An aspartate on a loop of the target, a Cardinium protein with a flagellin N-methylase domain, accepted hydrogen bonds from the backbone at the start of a 71-residue minibinder's first helix. All structures and binding effects described here were computed, and none was measured in the laboratory.

Target sequence: MNATNEKGEFWLTTPLEQMTPTQWESLCDGCGKCCLLKIKEAETEEVRTTKICCRLLNTRTCQCSNYRERFRYVDDCIKLNPTNIKTITWLPKSCAYRLVKEKKALPDWHPLMTKDPQSTIKSGHSVKSFVVHPALVNKPITNYLLEEPIH

Starting binder: PDYSKWKFLNSVVHNGKTYELREDKNGRWWILLVEGGVRTPVYELLIAKSILAGLSSEELKRFMIRIVADR

Folding the sequences together gives this model.
Amino acid sequence: MNATNEKGEFWLTTPLEQMTPTQWESLCDGCGKCCLLKIKEAETEEVRTTKICCRLLNTRTCQCSNYRERFRYVDDCIKLNPTNIKTITWLPKSCAYRLVKEKKALPDWHPLMTKDPQSTIKSGHSVKSFVVHPALVNKPITNYLLEEPIH
Amino acid sequence: PDYSKWKFLNSVVHNGKTYELREDKNGRWWILLVEGGVRTPVYELLIAKSILAGLSSEELKRFMIRIVADR
């Protein structure tokens, strides 16, 4: 896919608030990083992201659900919208919503750049390749930190 | 805030200190240090309810120990 700014690349010219629902949803690369467990230190307010999430993570909705266990559909994830992304400080550096807000280019592996909806997974940028179920955590939590440059 | 009124979820003892996991009024999960009946927030756990809801009480205690391991 050509990474240059060609006519029709809506994310370079359309303000986030003016995007259609289809455009808005297409920005999500499906990486799942915003769905990972995060630990905020109460004293410093520093947020650290971990590799920890459930096995049945939907990386676009951040829901950890199983059809056979539908009573487990209670979650605390926040659906992103143009208003609340202004207050969320823990979006990953590679997140398209953050990149577009900061007027930065999408990564070469982004599905909009590759025209391959599987490119996030194929390039290794999906959390599904490394998530650890919380019941399998057997070391201090600091061994599972993910805050550093994956991107 | 009166942390004793937050919903109690679990507790552990680590290095002689008691830590509680509680849910605040907005549904957010917190690790609190309890010393002499006084609760001091240590961590807020983000996205925790969705990720941890399926753990048994004993699994959650073991997980809490890993969170406070360096204290």

That aspartate was D76. Nearby, the binder's fourth strand paired with target K38, K40 and A42, while its helices covered a nonpolar patch around L37, P134 and I141. Below, binder residues are given by position, and names such as D76 belong to the target. Each mutant was made from the running best and compared with it; edits were kept only where stated.

## Mutant 1

L to M at position 46 and A to V at position 69 left predicted affinity about the same. Methionine kept the backbone bond to K38 and extended its packing to K40, V47 and W90, while valine touched P140 as alanine had. The wider contact brought no evident benefit.

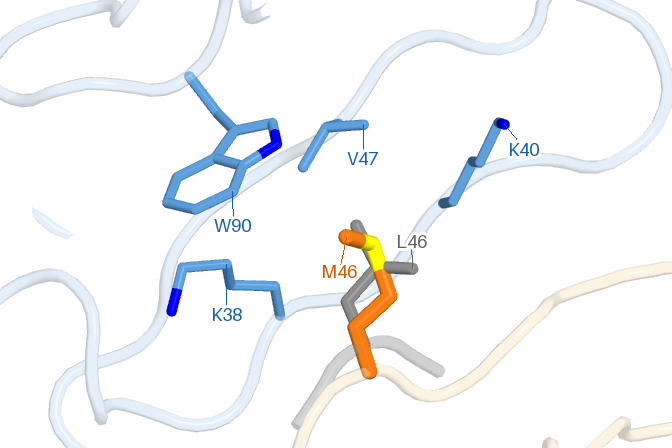
L to M at position 46 near target K38, K40, V47 and W90, with the old side chain gray, the new orange and the target blue. Only one of the repeated predictions is pictured each time, with dashes for its possible hydrogen bonds; some don't hold up in repeat predictions, and the text doesn't count them.

## Mutant 2

L to D at position 52 and I to K at position 67 were predicted to be roughly neutral. Position 52 lost its packing on P134, and position 67 its faint contact with I141. The binder shifted, and a new salt bridge from position 49 to D75 may have compensated.

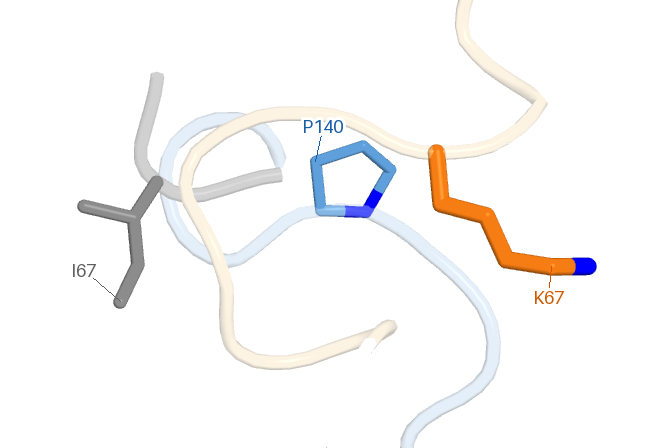
I to K at position 67 near target P140, with the old binder laid onto the new pose.

## Mutant 3

Y to P at position 43 and L to K at position 46 gave a large predicted loss. Tyrosine had packed on I39 and E41, and leucine on K38, but the mutant could not be placed reliably. Proline may have distorted the pairing strand, or lysine may have been repelled by K38 and K40.

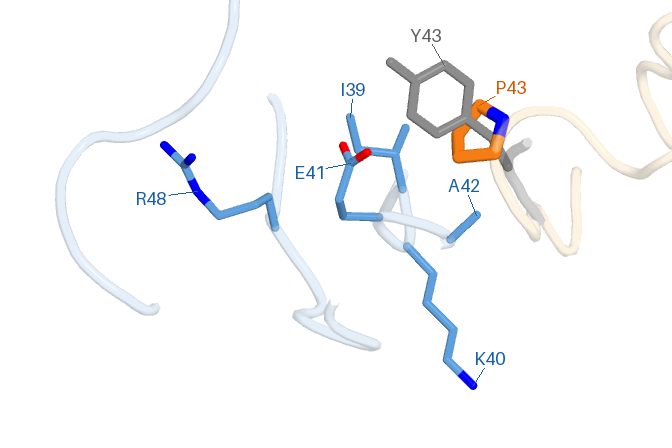
Y to P at position 43 near target I39, K40, E41 and A42.

## Mutant 4

With L to A at position 45 and I to V at position 47, predicted affinity hardly moved. Alanine only grazed I39, where leucine had packed. In a shifted pose, valine kept C35 and added L36 and C54, so smaller nonpolar residues appeared tolerable here.

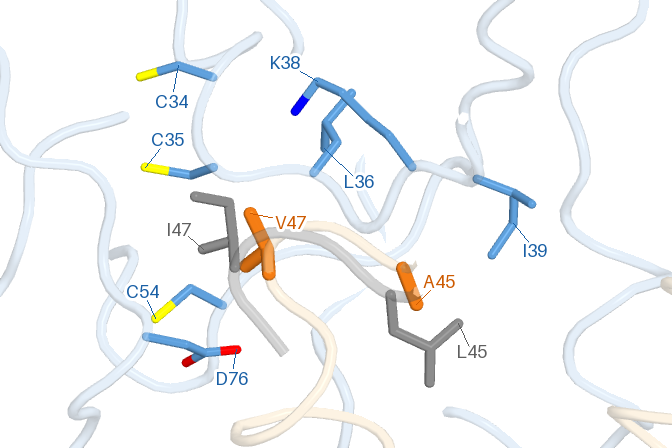
L to A at position 45 and I to V at position 47 near target C35, L36, I39 and C54.

## Mutant 5

L to F at position 46 and E to R at position 59 produced no clear predicted change. Like methionine, phenylalanine retained K38 and reached K40 and W90, suggesting room for varied hydrophobic shapes. Position 59 lost only a marginal contact with A135.

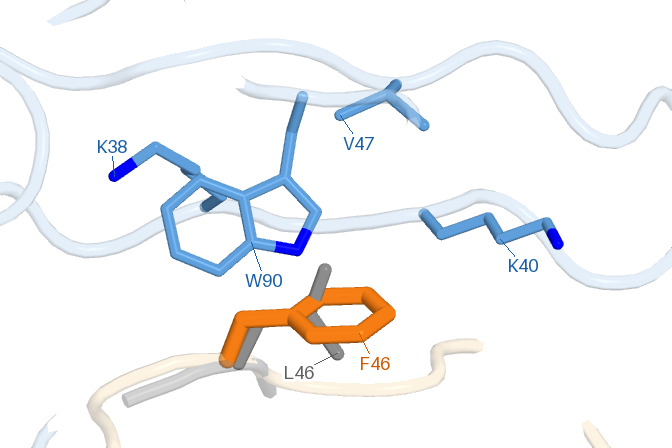
L to F at position 46 near target K38, K40, V47 and W90.

## Mutant 6

L to D at position 46 and I to Y at position 67 were predicted to impair binding severely. Aspartate preserved the K38 contacts and tyrosine gained packing on I39 and I141, so these contacts did not explain the result. Stripping water from a carboxylate near V47 and W90 may have been costly, though the bulky tyrosine could also have been responsible.

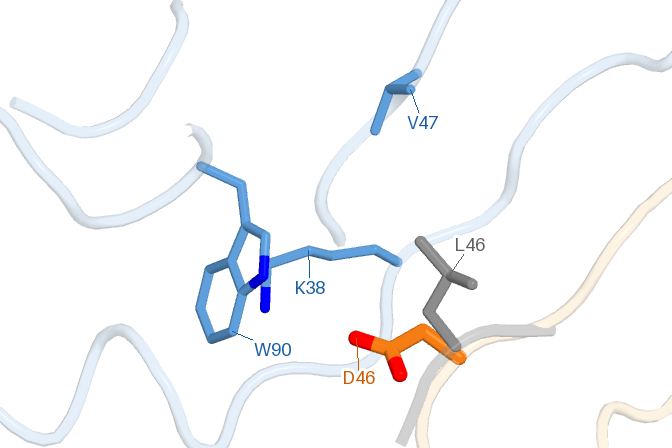
L to D at position 46 near target K38, V47 and W90.

## Mutant 7

Predicted affinity was far lower after S to I at position 50 and R to K at position 66. No dependable pose emerged. Serine had bonded to D76 through its backbone, and arginine had lain along V137 to K139 and bonded to I141. Branched isoleucine may have crowded the helix start, but the edits were not separated.

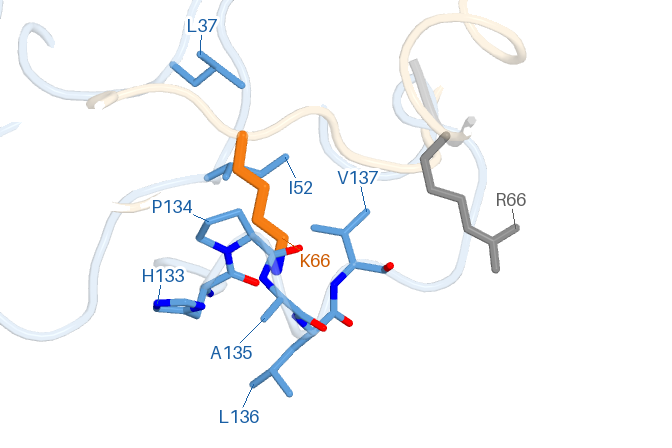
R to K at position 66 near target P134, A135 and V137, with the mutant laid onto the earlier pose.

## Mutant 8

I to M at position 47 and R to F at position 66 were expected to leave affinity essentially unchanged. Methionine traded C35 for D76 and C77. Phenylalanine lost arginine's hydrogen bond to N138 but kept the backbone bond to I141 and added P140, suggesting that a positive charge was dispensable there.

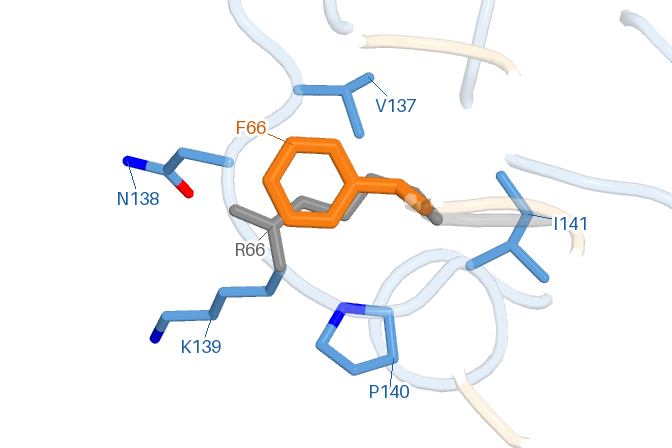
R to F at position 66 beside target V137 to I141.

## Mutant 9

A large predicted loss followed L to S at position 45 and K to R at position 49. Serine gave up packing on I39, whereas arginine kept the D76 contacts and exchanged V74 for a salt bridge to D75. Since alanine had been tolerated at position 45, serine's polarity was a likelier cause than its size, although neither edit was tested alone.

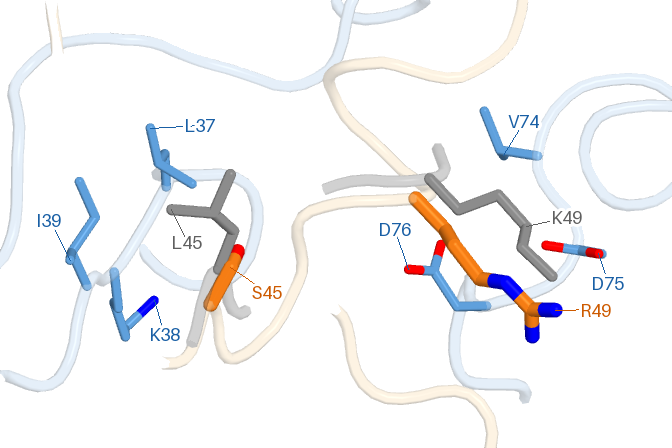
L to S at position 45 and K to R at position 49 near target I39, D75 and D76.

## Mutant 10

A to G at position 48 and D to E at position 70 brought neither a predicted gain nor a loss. Glycine lost the backbone bond to D76. Where aspartate had only brushed P140 and T142, the longer glutamate formed a salt bridge with target R48, so the changes may have cancelled.

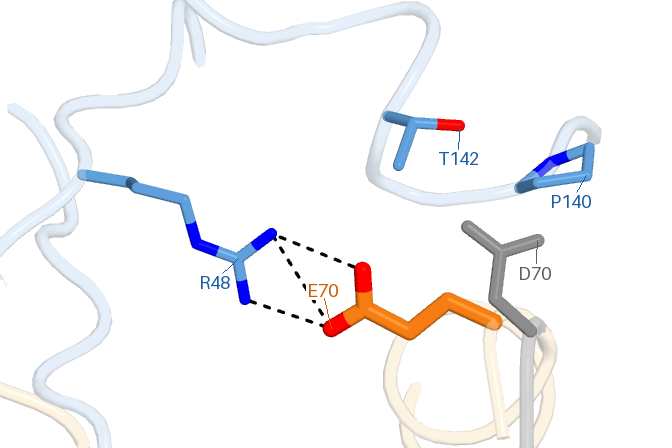
D to E at position 70 near target R48, P140 and T142.

## Mutant 11

K to R at position 49 and F to Y at position 63 held predicted affinity about level. Arginine again bridged to D75, which pointed further toward serine as the problem in mutant 9. Tyrosine bonded to the P134 backbone, but of phenylalanine's broad packing it retained only V137.

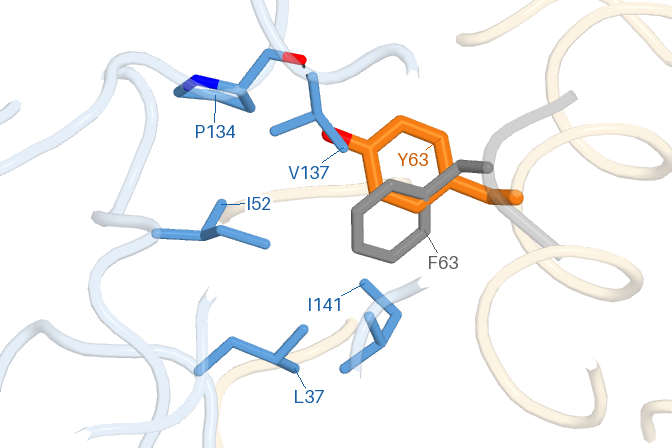
F to Y at position 63 near target L37, I52, P134, V137 and I141.

## Mutant 12

W to F at position 29 and R to Q at position 66 were predicted to improve binding. Phenylalanine came just within reach of D76, where tryptophan had made no lasting contact. Glutamine left V137 to K139 and packed on P140 and T142. Position 49 gained the D75 salt bridge, though earlier mutants had done so without benefit. Neither edit could be credited alone, and both entered the running best.

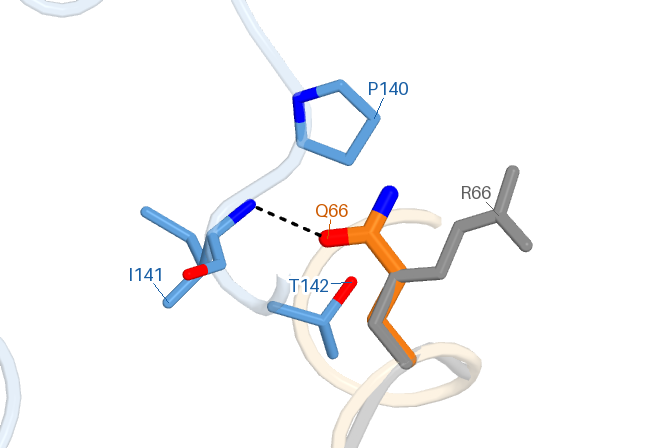
R to Q at position 66 near target P140, I141 and T142, with the old binder laid onto the new pose.

## Mutant 13

Predicted affinity was lower with I to N at position 47 and Q to L at position 66. Isoleucine had packed among C35, L36, C77 and W90; asparagine instead bonded to the C34 and L36 backbones, probably a poor exchange in a nonpolar pocket. Leucine returned to the V137 to K139 stretch and may also have contributed.

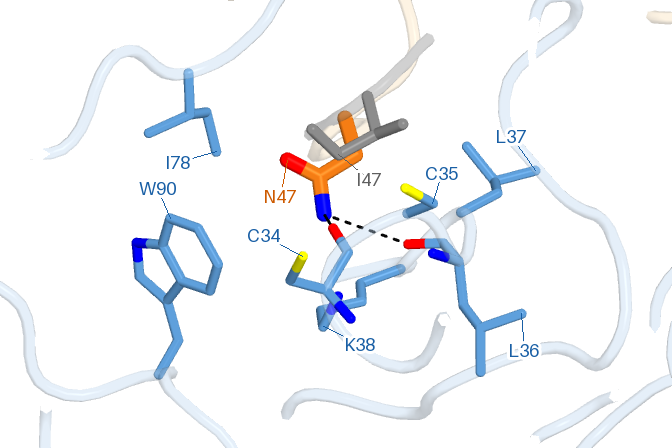
I to N at position 47 near target C34, C35, L36 and W90.

## Mutant 14

H to Y at position 14 and G to N at position 27 yielded a predicted gain. Position 14 made no persistent target contact before or after. Glycine had scarcely met D75 and D76, but asparagine packed on D75 and hydrogen bonded to it, as suits an amide beside a carboxylate. Positions 29 and 49 also gained packing on D76. Asparagine was the more plausible cause, and both edits were carried forward.

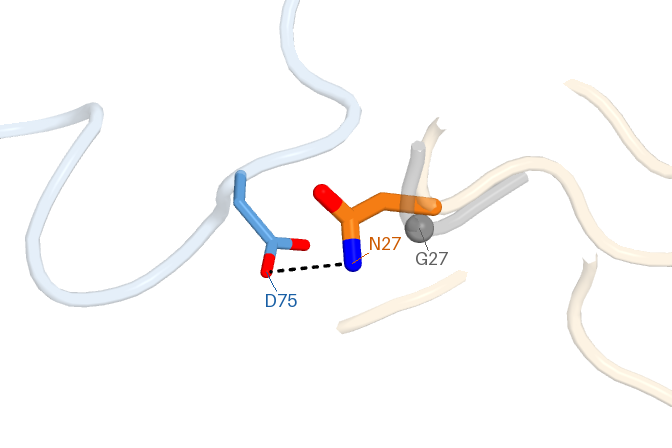
G to N at position 27 beside target D75.

## Mutant 15

F to W at position 29 and K to Q at position 49 were expected to reduce affinity sharply. The restored tryptophan lost contact with D76. Glutamine kept the backbone bond to D76 but could not form lysine's salt bridge, and position 27 lost its hydrogen bond to D75. The polar network around this acidic loop appeared to have weakened.

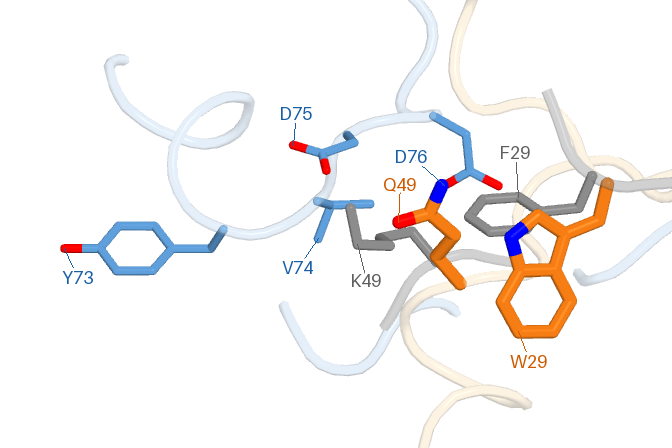
F to W at position 29 and K to Q at position 49 near target V74, D75 and D76.

## Mutant 16

I to M at position 47 and Q to N at position 66 were predicted to impair binding. Methionine exchanged L36 and W90 for I78. Asparagine still touched P140 but lacked glutamine's bond to the I141 backbone. Methionine had been tolerated in mutant 8, so the shorter amide was the likelier cause, albeit in a different background.

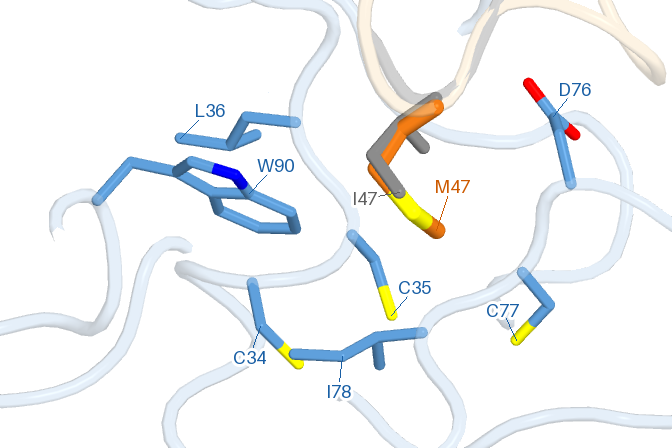
I to M at position 47 near target C35, L36, C77, I78 and W90.

## What the predictions favored

The best design was mutant 14, whose predicted affinity was far higher than the starting binder's. It carried H to Y at position 14, G to N at 27, W to F at 29 and R to Q at 66.

Final binder: PDYSKWKFLNSVVYNGKTYELREDKNNRFWILLVEGGVRTPVYELLIAKSILAGLSSEELKRFMIQIVADR

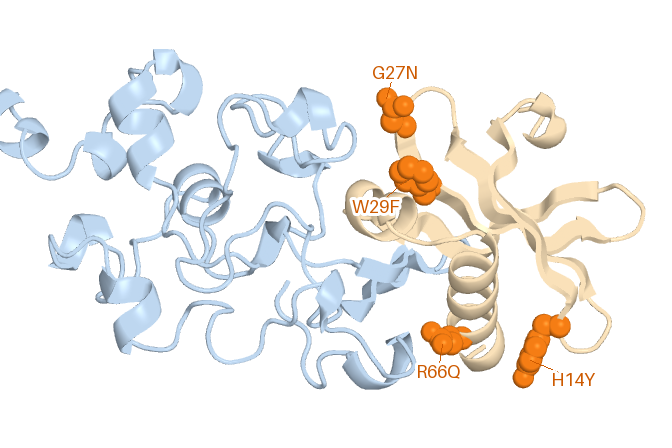
The final complex, with the target pale blue, the binder pale orange and side chains that differ from the start as orange spheres.

The predictions favored an intact strand at positions 42 to 46, paired with target K38 to A42. Hydrophobic residues suited positions 45 to 47, facing I39, W90 and the C35 pocket, and positions 51 and 63, facing L37. Around D75 and D76, the preferred set was asparagine at 27, phenylalanine at 29, alanine at 48 and a positive charge at 49, with serine at 50 bonding to R55. On the second helix, glutamine at 66 met P140 and I141, and an acid at 70 met target R48.

Because edits came in pairs, the cautions remained inferences. The predictions argued against proline in the pairing strand, polar residues at 45 or 47, charge at 46, a neutral residue at 49 and bulk at 50. Extra contacts alone did not reliably raise predicted affinity.